# Reshaping a nanobody's interface with TrmB

The target was the sugar-specific transcriptional regulator TrmB from Haloferacales, or possibly one domain of it.

Target sequence: MQQTVPTIEVPGELNSPAAKLVYLYLTTHDGASITDLQDGLEMKKISLYSILGTLSKRGFVRQDEERYHIAN

Starting nanobody: QVQLQESGGGSVQPGGSLTLSCAASGYTASIVLTGWFRQAPGKENEGVAAIVMKSGSTTYADSVKGRFTISRDNAKDTVYLRMNSLKPEDTAIYYCASWRYDAETDEFYEYWGQGTQVTVSS

Modelled complex:
């Protein structure tokens, strides 16, 4: 399913700067791996996994094998 | 702490061009991503363009693709939005926003500029 919302928009229910940052990064780097995210954002992997887990649980991000995508 | 200062807004006729600037000061080396957002009267805030500071990768809203270009000048800590072929529907207050990550404290910050008005009218 294709999103009907512009690719740059941040869902209003994302409140934390961390969640917004990871989400926005994926709008520019769809299909990024955890290593891609770590290199691009210079974030700790444990923090990335925590944020991505939350985004996935809430339906904003999906994982296809080793790569993370904007969902919906 | 990061401070963002926007400039370059104004009035222009349809088909005209403007370039917005977002000058950053403070802990600018830790800014990871900067974006432009806009809000027209009676409408929700909408993302326009974003740039990842390290890689230079960009994204654009569909409504501005091919007309707007986001770019950066790292030596001046400034991000630009060049807007060409402006239309009345581009009329809005434009905001820049930056996200900073502090790897030592594992803390995330977002900063917003004051907004600059762009008016496109015949």
């Amino acid at each position: 399913m294709q999103q009907t919302v512009p690719t740059i928009e941040v869902p209003g229910e994302l409140n934390s700067p961390a969640a917004k940052l990871v989400y926005l990064y994926l709008t520019t780097h769809d299909g990024a791996s955890i290593t891609d995210l770590q290199d691009g954002l210079e974030m700790k992997k444990i923090s990335l996994y925590s944020i991505l887990g939350t985004l996935s649980k809430r339906g904003f991000v999906r994982q296809d094998e080793e790569r993370y995508h904007i969902a919906n | 702490q990061v401070q963002l200062q926007e400039s370059g807004g104004g009035s222009v006729q349809p088909g005209g061009s403007l370039t917005l600037s977002c000058a950053a000061s403070g802990y600018t080396a830790s800014i990871v991503l900067t974006g432009w957002f806009r809000q027209a009267p009676g409408k929700e805030n909408e993302g326009v363009a974003a740039i990842v500071m390290k890689s230079g990768s960009t994204t654009y809203a569909d409504s501005v693709k091919g007309r707007f270009t986001i770019s950066r000048d790292n030596a001046k800590d400034t991000v630009y939005l060049r807007m060409n072929s402006l239309k009345p529907e581009d009329t809005a207050i434009y905001y820049c926003a930056s996200w900073r990550y502090d790897a030592e404290t594992d803390e995330f910050y977002e900063y917003w500029g004051q907004g600059t008005q762009v008016t496109v009218s015949s």

Numbering runs sequentially along each chain, not by an antibody scheme. All structures and outcomes here came from computation, and none from experiment.

At the start, the binder's CDR3 lay across the target's P17–L24 helix and reached the E42–M43 loop, with CDR1 against that same helix. CDR2 covered the target's Y25, T27, T28 and H29. Each design was made from the best so far, called the parent. Edited residues are always the binder's, and the residues they contact are the target's.

## CDR3 and the E42 loop

The first design combined Y101->E and Y109->P in CDR3. Y101 had rested on E42 and M43, while Y109 only grazed P17. With these edits, the binder was predicted to underperform the parent badly. No reliable pose emerged. A carboxylate beside E42 could be repelled, and proline could distort the loop.

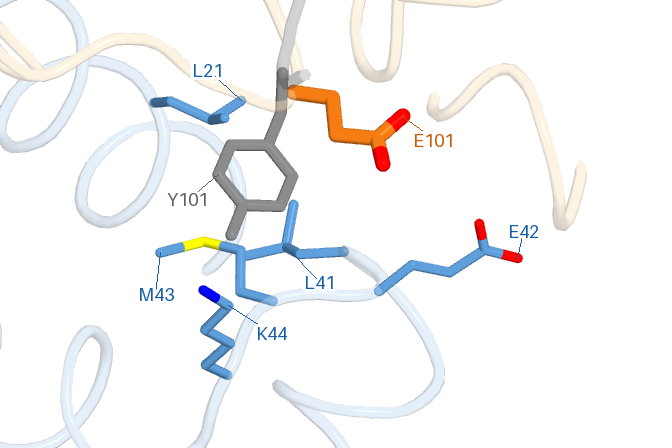
Y101->E laid onto the parent's pose near target E42 and M43, with the old side chain gray, the new one orange and target residues blue. Throughout, dashed lines are the polar contacts of just the one model drawn; only those that persist from model to model count as bonds in the text.

Next came T58->S, Y101->R and D106->Q. T58 had brushed T28, Y101 lay on E42 and M43, and D106 hydrogen-bonded to S47. The predicted grip tightened, and this became the parent. R101 formed a salt bridge with E42 and bonded to its backbone, and binder W99 gained a bond to P17's backbone. S58 and Q106 made only faint contacts. Charge pairing is a plausible explanation, though no edit was isolated.

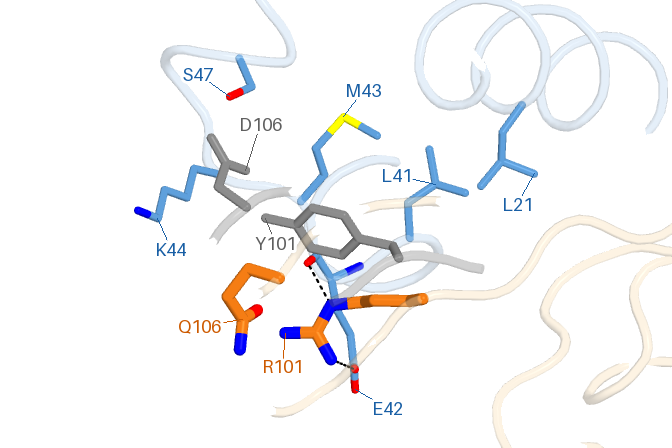
Y101->R and D106->Q near target E42, M43 and S47.

S58->A and Y109->H changed two residues that only skimmed T28 and P17, respectively. The variant's modelled grip was much looser than before. Both faint contacts remained, but the pose shifted, and binder L33, V52 and T59 each lost some packing. One of the old side chains may have supported the binder's own shape.

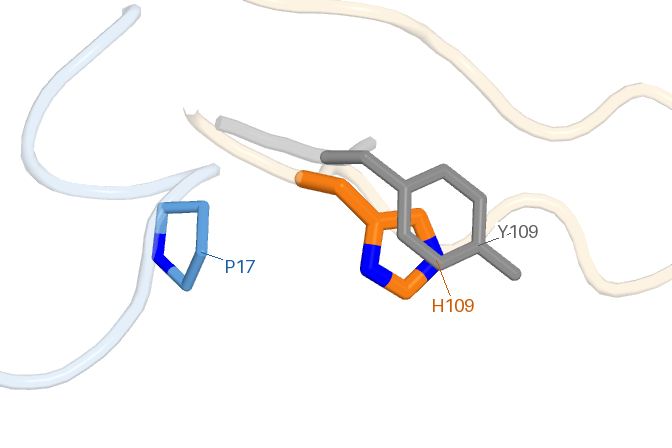
Y109->H beside target P17.

## CDR2 at T27, and CDR3 along the helix

S57->N, T59->V and Q106->L came together. S57 had lightly touched T28 and H29, and Q106 grazed E42. T59 had packed against I8, T27 and T28 and bonded to T27's backbone. Versus the parent, the design was predicted to bind far worse. N57 bonded to H29 and L106 met K44, but valine has no hydroxyl to hold T27, and binder R101 lost its salt bridge. Those losses probably outweighed the gains.

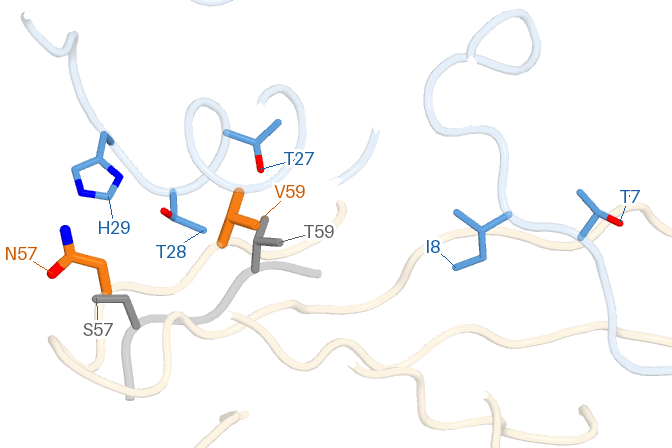
T59->V and S57->N near target T27, T28 and H29.

Another design paired S57->A, at the light contact with T28 and H29, with F108->Y, whose ring sat on P17, A18, L21 and M43. It outperformed the parent in the prediction and replaced it. Y108 kept that packing and added hydrogen bonds to the backbone of L41 and E42, while A57 stayed marginal. The added hydroxyl seems well placed, though the edits were not separated.

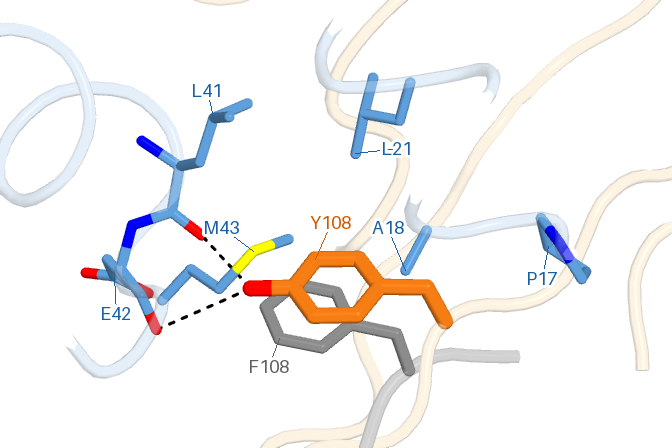
F108->Y among target P17, L21, L41, E42 and M43.

The binder was then altered by T59->V and R101->S, at the residues bonded to T27 and E42, respectively. Its computed grip loosened sharply. V59 kept its packing without the hydrogen bond, and S101 hardly reached E42. New bonds from binder Q106 to the backbone of E42 and K44 apparently could not replace two polar anchors.

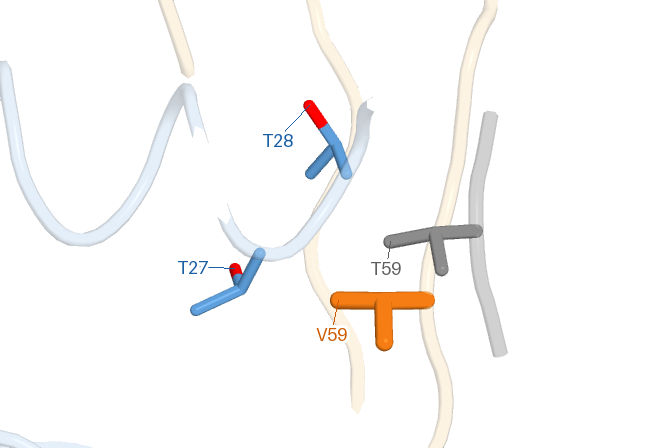
T59->V beside target T27 and T28.

T59->S and R101->K changed the same two residues facing T27 and E42. The predicted grip was about as tight as before, and the parent stayed. S59 still bonded to T27, and K101 held E42's backbone, though without the salt bridge. Retaining a hydroxyl and a long, positive side chain seemed to be enough.

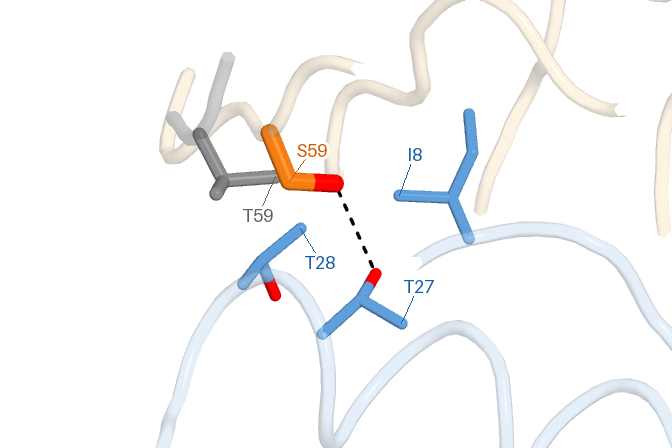
T59->S near target I8, T27 and T28.

A50->F in CDR2 and Y109->R in CDR3 replaced residues that scarcely met T28 and P17, respectively. The pair was predicted to bind much worse than the parent. F50 reached I8 and L24, but binder F37 lost L24 and binder E110 lost P17, while R109 remained peripheral. The new ring may have crowded its neighbors, or losing Y109 may have unsettled CDR3.

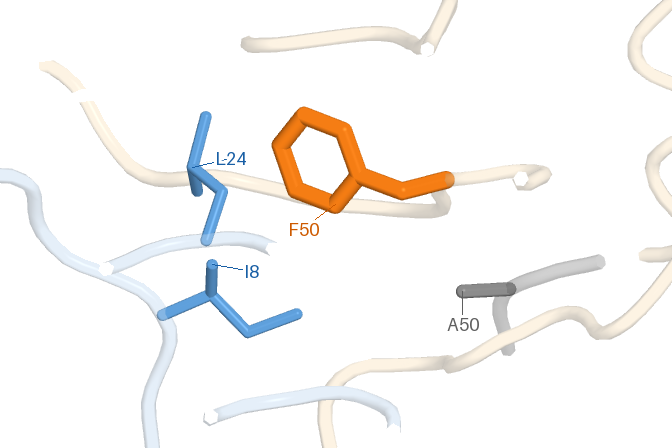
A50->F near target I8 and L24.

W99->F and Y108->F edited two CDR3 aromatics. W99 had covered P17, K20, L21 and L24 and bonded to P17's backbone, and Y108 had bonded to the backbone of L41 and E42. The modelled binder fell far short of the parent. The pose moved, all those bonds vanished, and F99 reached only L21 and L24. Phenylalanine has neither tryptophan's NH nor tyrosine's hydroxyl, so hydrophobic packing alone was probably insufficient.

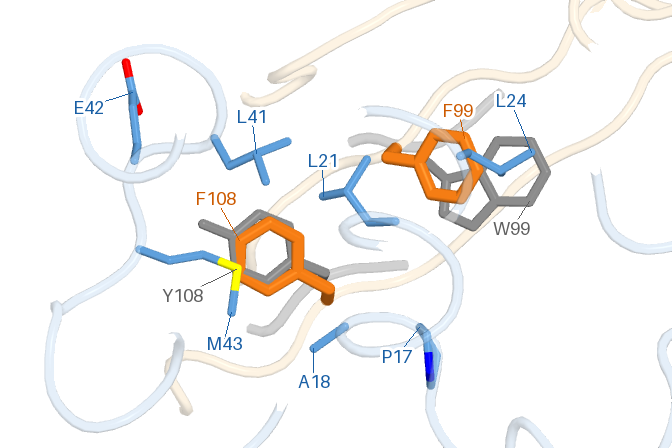
W99->F and Y108->F near target P17, L21, L24, L41 and E42.

## Around H29, K20 and L41

S55->D and T59->S both fell in CDR2. S55 had no stable contact, and T59 held T27's backbone and lay against T27 and T28. The edits tightened the predicted grip and were carried forward. D55 hydrogen-bonded to H29, S59 bonded to T27, and binder V52 regained packing on H29. Since T59->S had already appeared in a neutral design, the carboxylate–histidine pairing is the likelier contributor, though it was never tested alone.

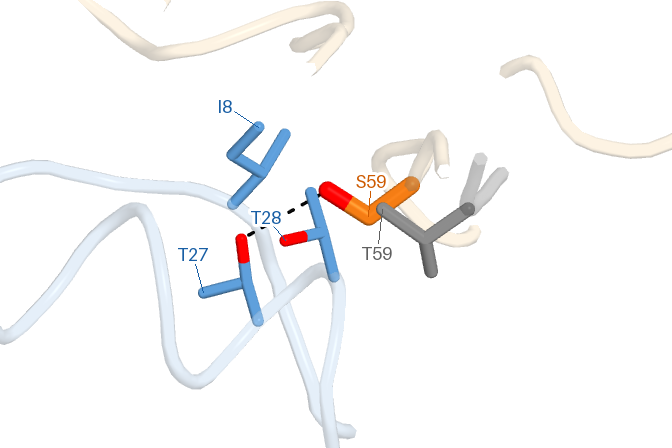
T59->S beside target T27 and T28.

V32->Y, K54->H and E110->D spanned all three CDRs. V32 had leaned on L21, K54 grazed D39 and G40, and E110 lay against P17 and K20, forming a salt bridge with the lysine. The variant's computed grip was far looser. Y32 bonded to L41's backbone, H54 lost touch, and D110 kept the bridge but stopped packing on K20. The pose shifted, perhaps because tyrosine was too bulky or aspartate too short.

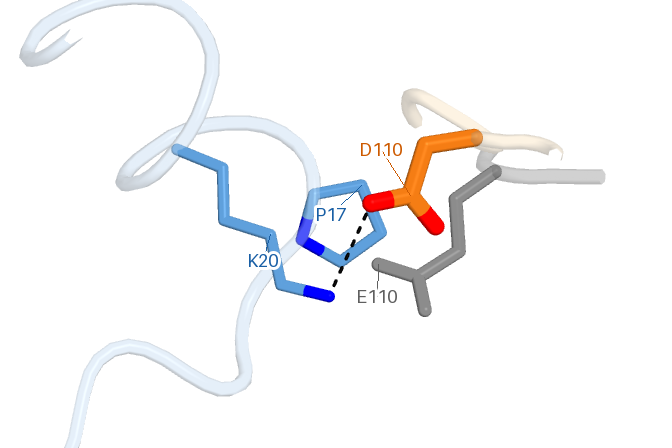
E110->D near target P17 and K20.

V32->L, S59->T and Q106->G followed. V32 had contacted L21, S59 bonded to T27, and Q106 only brushed K44. The design was predicted to bind about as well as the parent, which was kept. L32 moved to L41, T59 bonded to T27's backbone, and G106 made no lasting contact. Either hydroxyl seemed to serve at 59, and the glutamine appeared dispensable.

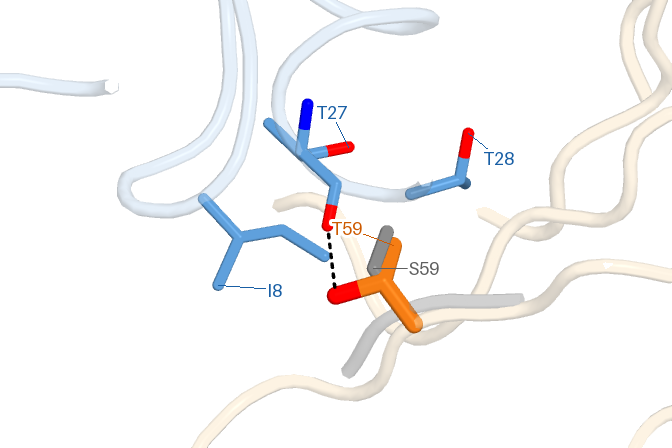
S59->T near target I8, T27 and T28.

D55->Y, R101->P and E110->D changed the partners of H29, E42 and K20, respectively. With them in place, the binder was expected to underperform the parent by a wide margin. The pose shifted, Y55 left H29, P101 had no steady contact, and D110 only skimmed P17 and K20. Losing a hydrogen bond and both salt bridges together probably explains the drop.

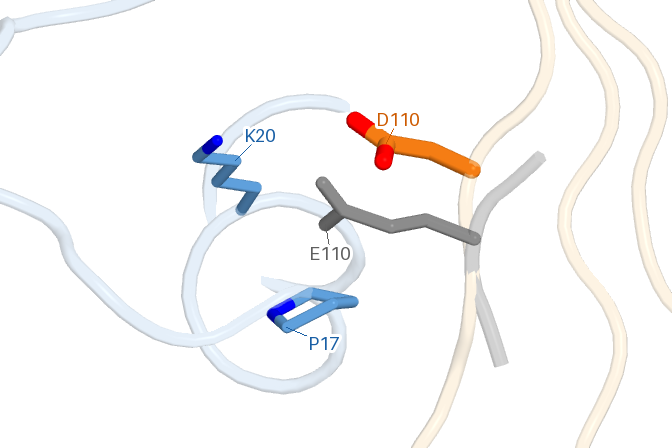
E110->D beside target P17 and K20.

## The T28 edge and the CDR3 contacts

A57->S and S58->T restored two starting residues. A57 had lightly touched T28 and H29, and S58 just T28. The predicted grip loosened. Yet S57 packed against T28 and bonded to H29, while T58 stayed marginal. The contacts do not explain this result, a reminder that an extra hydrogen bond need not help.

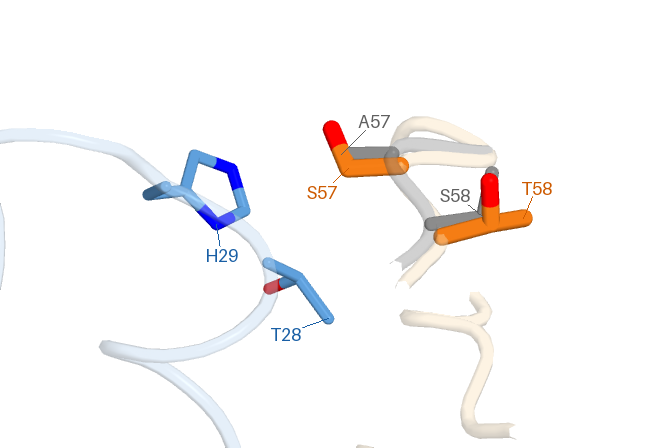
A57->S and S58->T near target T28 and H29.

R101->H and Y108->M replaced the salt-bridge partner of E42 and the ring bonded to the backbone of L41 and E42. The modelled grip was looser than before. H101 kept its backbone bond but lost the bridge. M108 still packed against A18, L21 and M43, but gave up P17 and its hydrogen bonds. Since lysine at 101 had been tolerated without a bridge, the missing tyrosine may have mattered more.

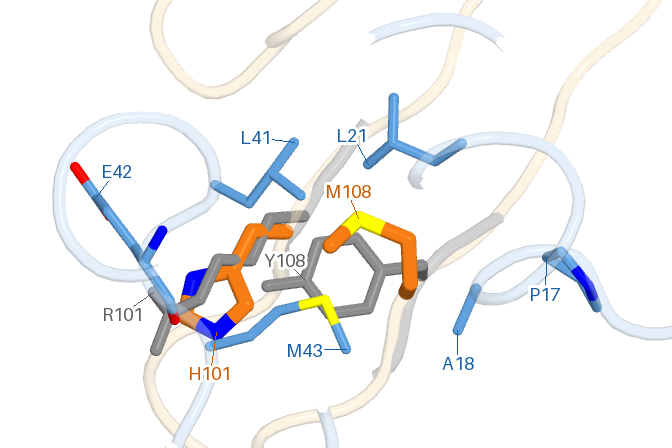
Y108->M and R101->H near target P17, L21, L41, E42 and M43.

S59->L, R101->K and Y109->N changed residues that bonded to T27, paired with E42 and grazed P17, respectively. The predicted binding was far worse than the parent's. L59 added packing on I8 but lost the T27 bond, K101 kept only its backbone bond, and N109 stayed peripheral. The missing hydroxyl at 59 and the loss of Y109 are both plausible causes.

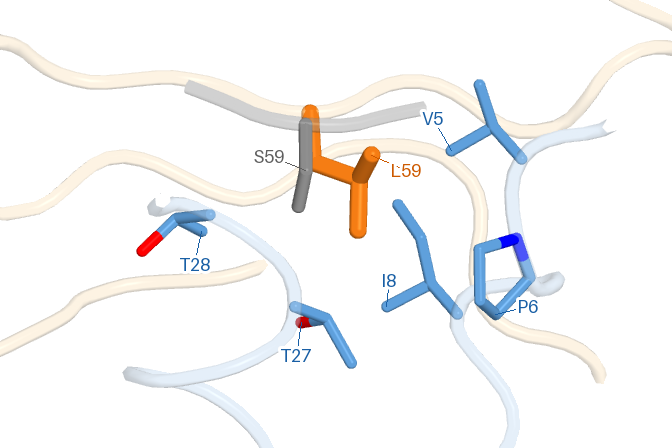
S59->L near target I8, T27 and T28.

D55->L and Y108->W replaced the partner of H29 and the tyrosine lodged among P17, A18, L21 and M43. The binder was predicted to underperform the parent severely. No dependable pose was found. Leucine cannot hydrogen-bond to histidine through its side chain, and tryptophan may be too large for the tyrosine's site.

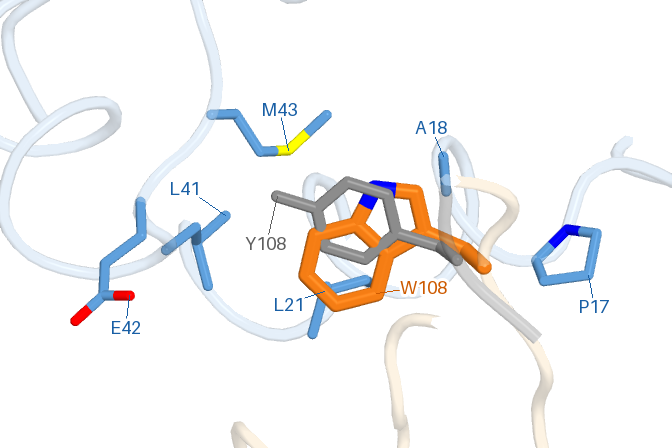
Y108->W near target P17, L21, L41, E42 and M43.

## What this target wants

The best design carried S55->D, S57->A, T58->S, T59->S, Y101->R, D106->Q and F108->Y. It had a confidently modelled interface and was predicted to bind far better than the start.

Best design: QVQLQESGGGSVQPGGSLTLSCAASGYTASIVLTGWFRQAPGKENEGVAAIVMKDGASSYADSVKGRFTISRDNAKDTVYLRMNSLKPEDTAIYYCASWRRDAETQEYYEYWGQGTQVTVSS

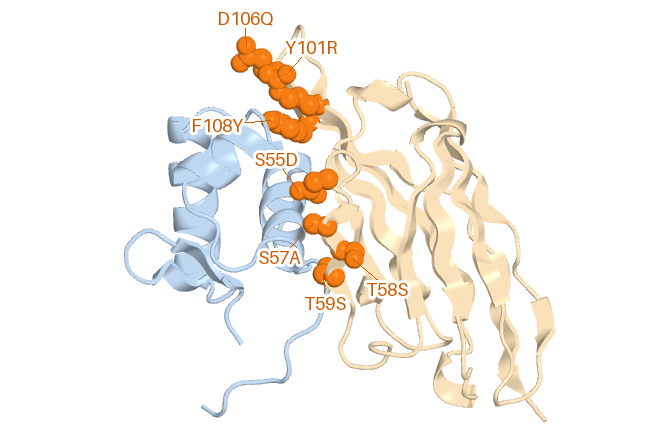
The whole final complex, with the target pale blue, the binder pale orange and side chains that differ from the start as orange spheres.

The predictions favor a hydrophobic core with well-placed hydrogen bonds. In CDR3, that means tryptophan at 99 on the target's P17–L24 helix and tyrosine at 108 reaching the backbone of L41 and E42. They also favor arginine, or possibly lysine, at 101 facing target E42, and glutamate at 110 facing target K20. In CDR2, they favor serine or threonine at 59 for target T27, aspartate at 55 for target H29, and alanine at 57 alongside serine at 58. The binder's V32, L33, F37 and V52 supply the surrounding nonpolar packing.

The predictions argue against nonpolar side chains at binder position 59, acidic or short ones or proline at 101, aspartate at 110, and bulky rings at 32 or 50. Every design that replaced the binder's Y109 also fared far worse, although that residue hardly met the target. All these edits came in combinations, so each preference remains an inference.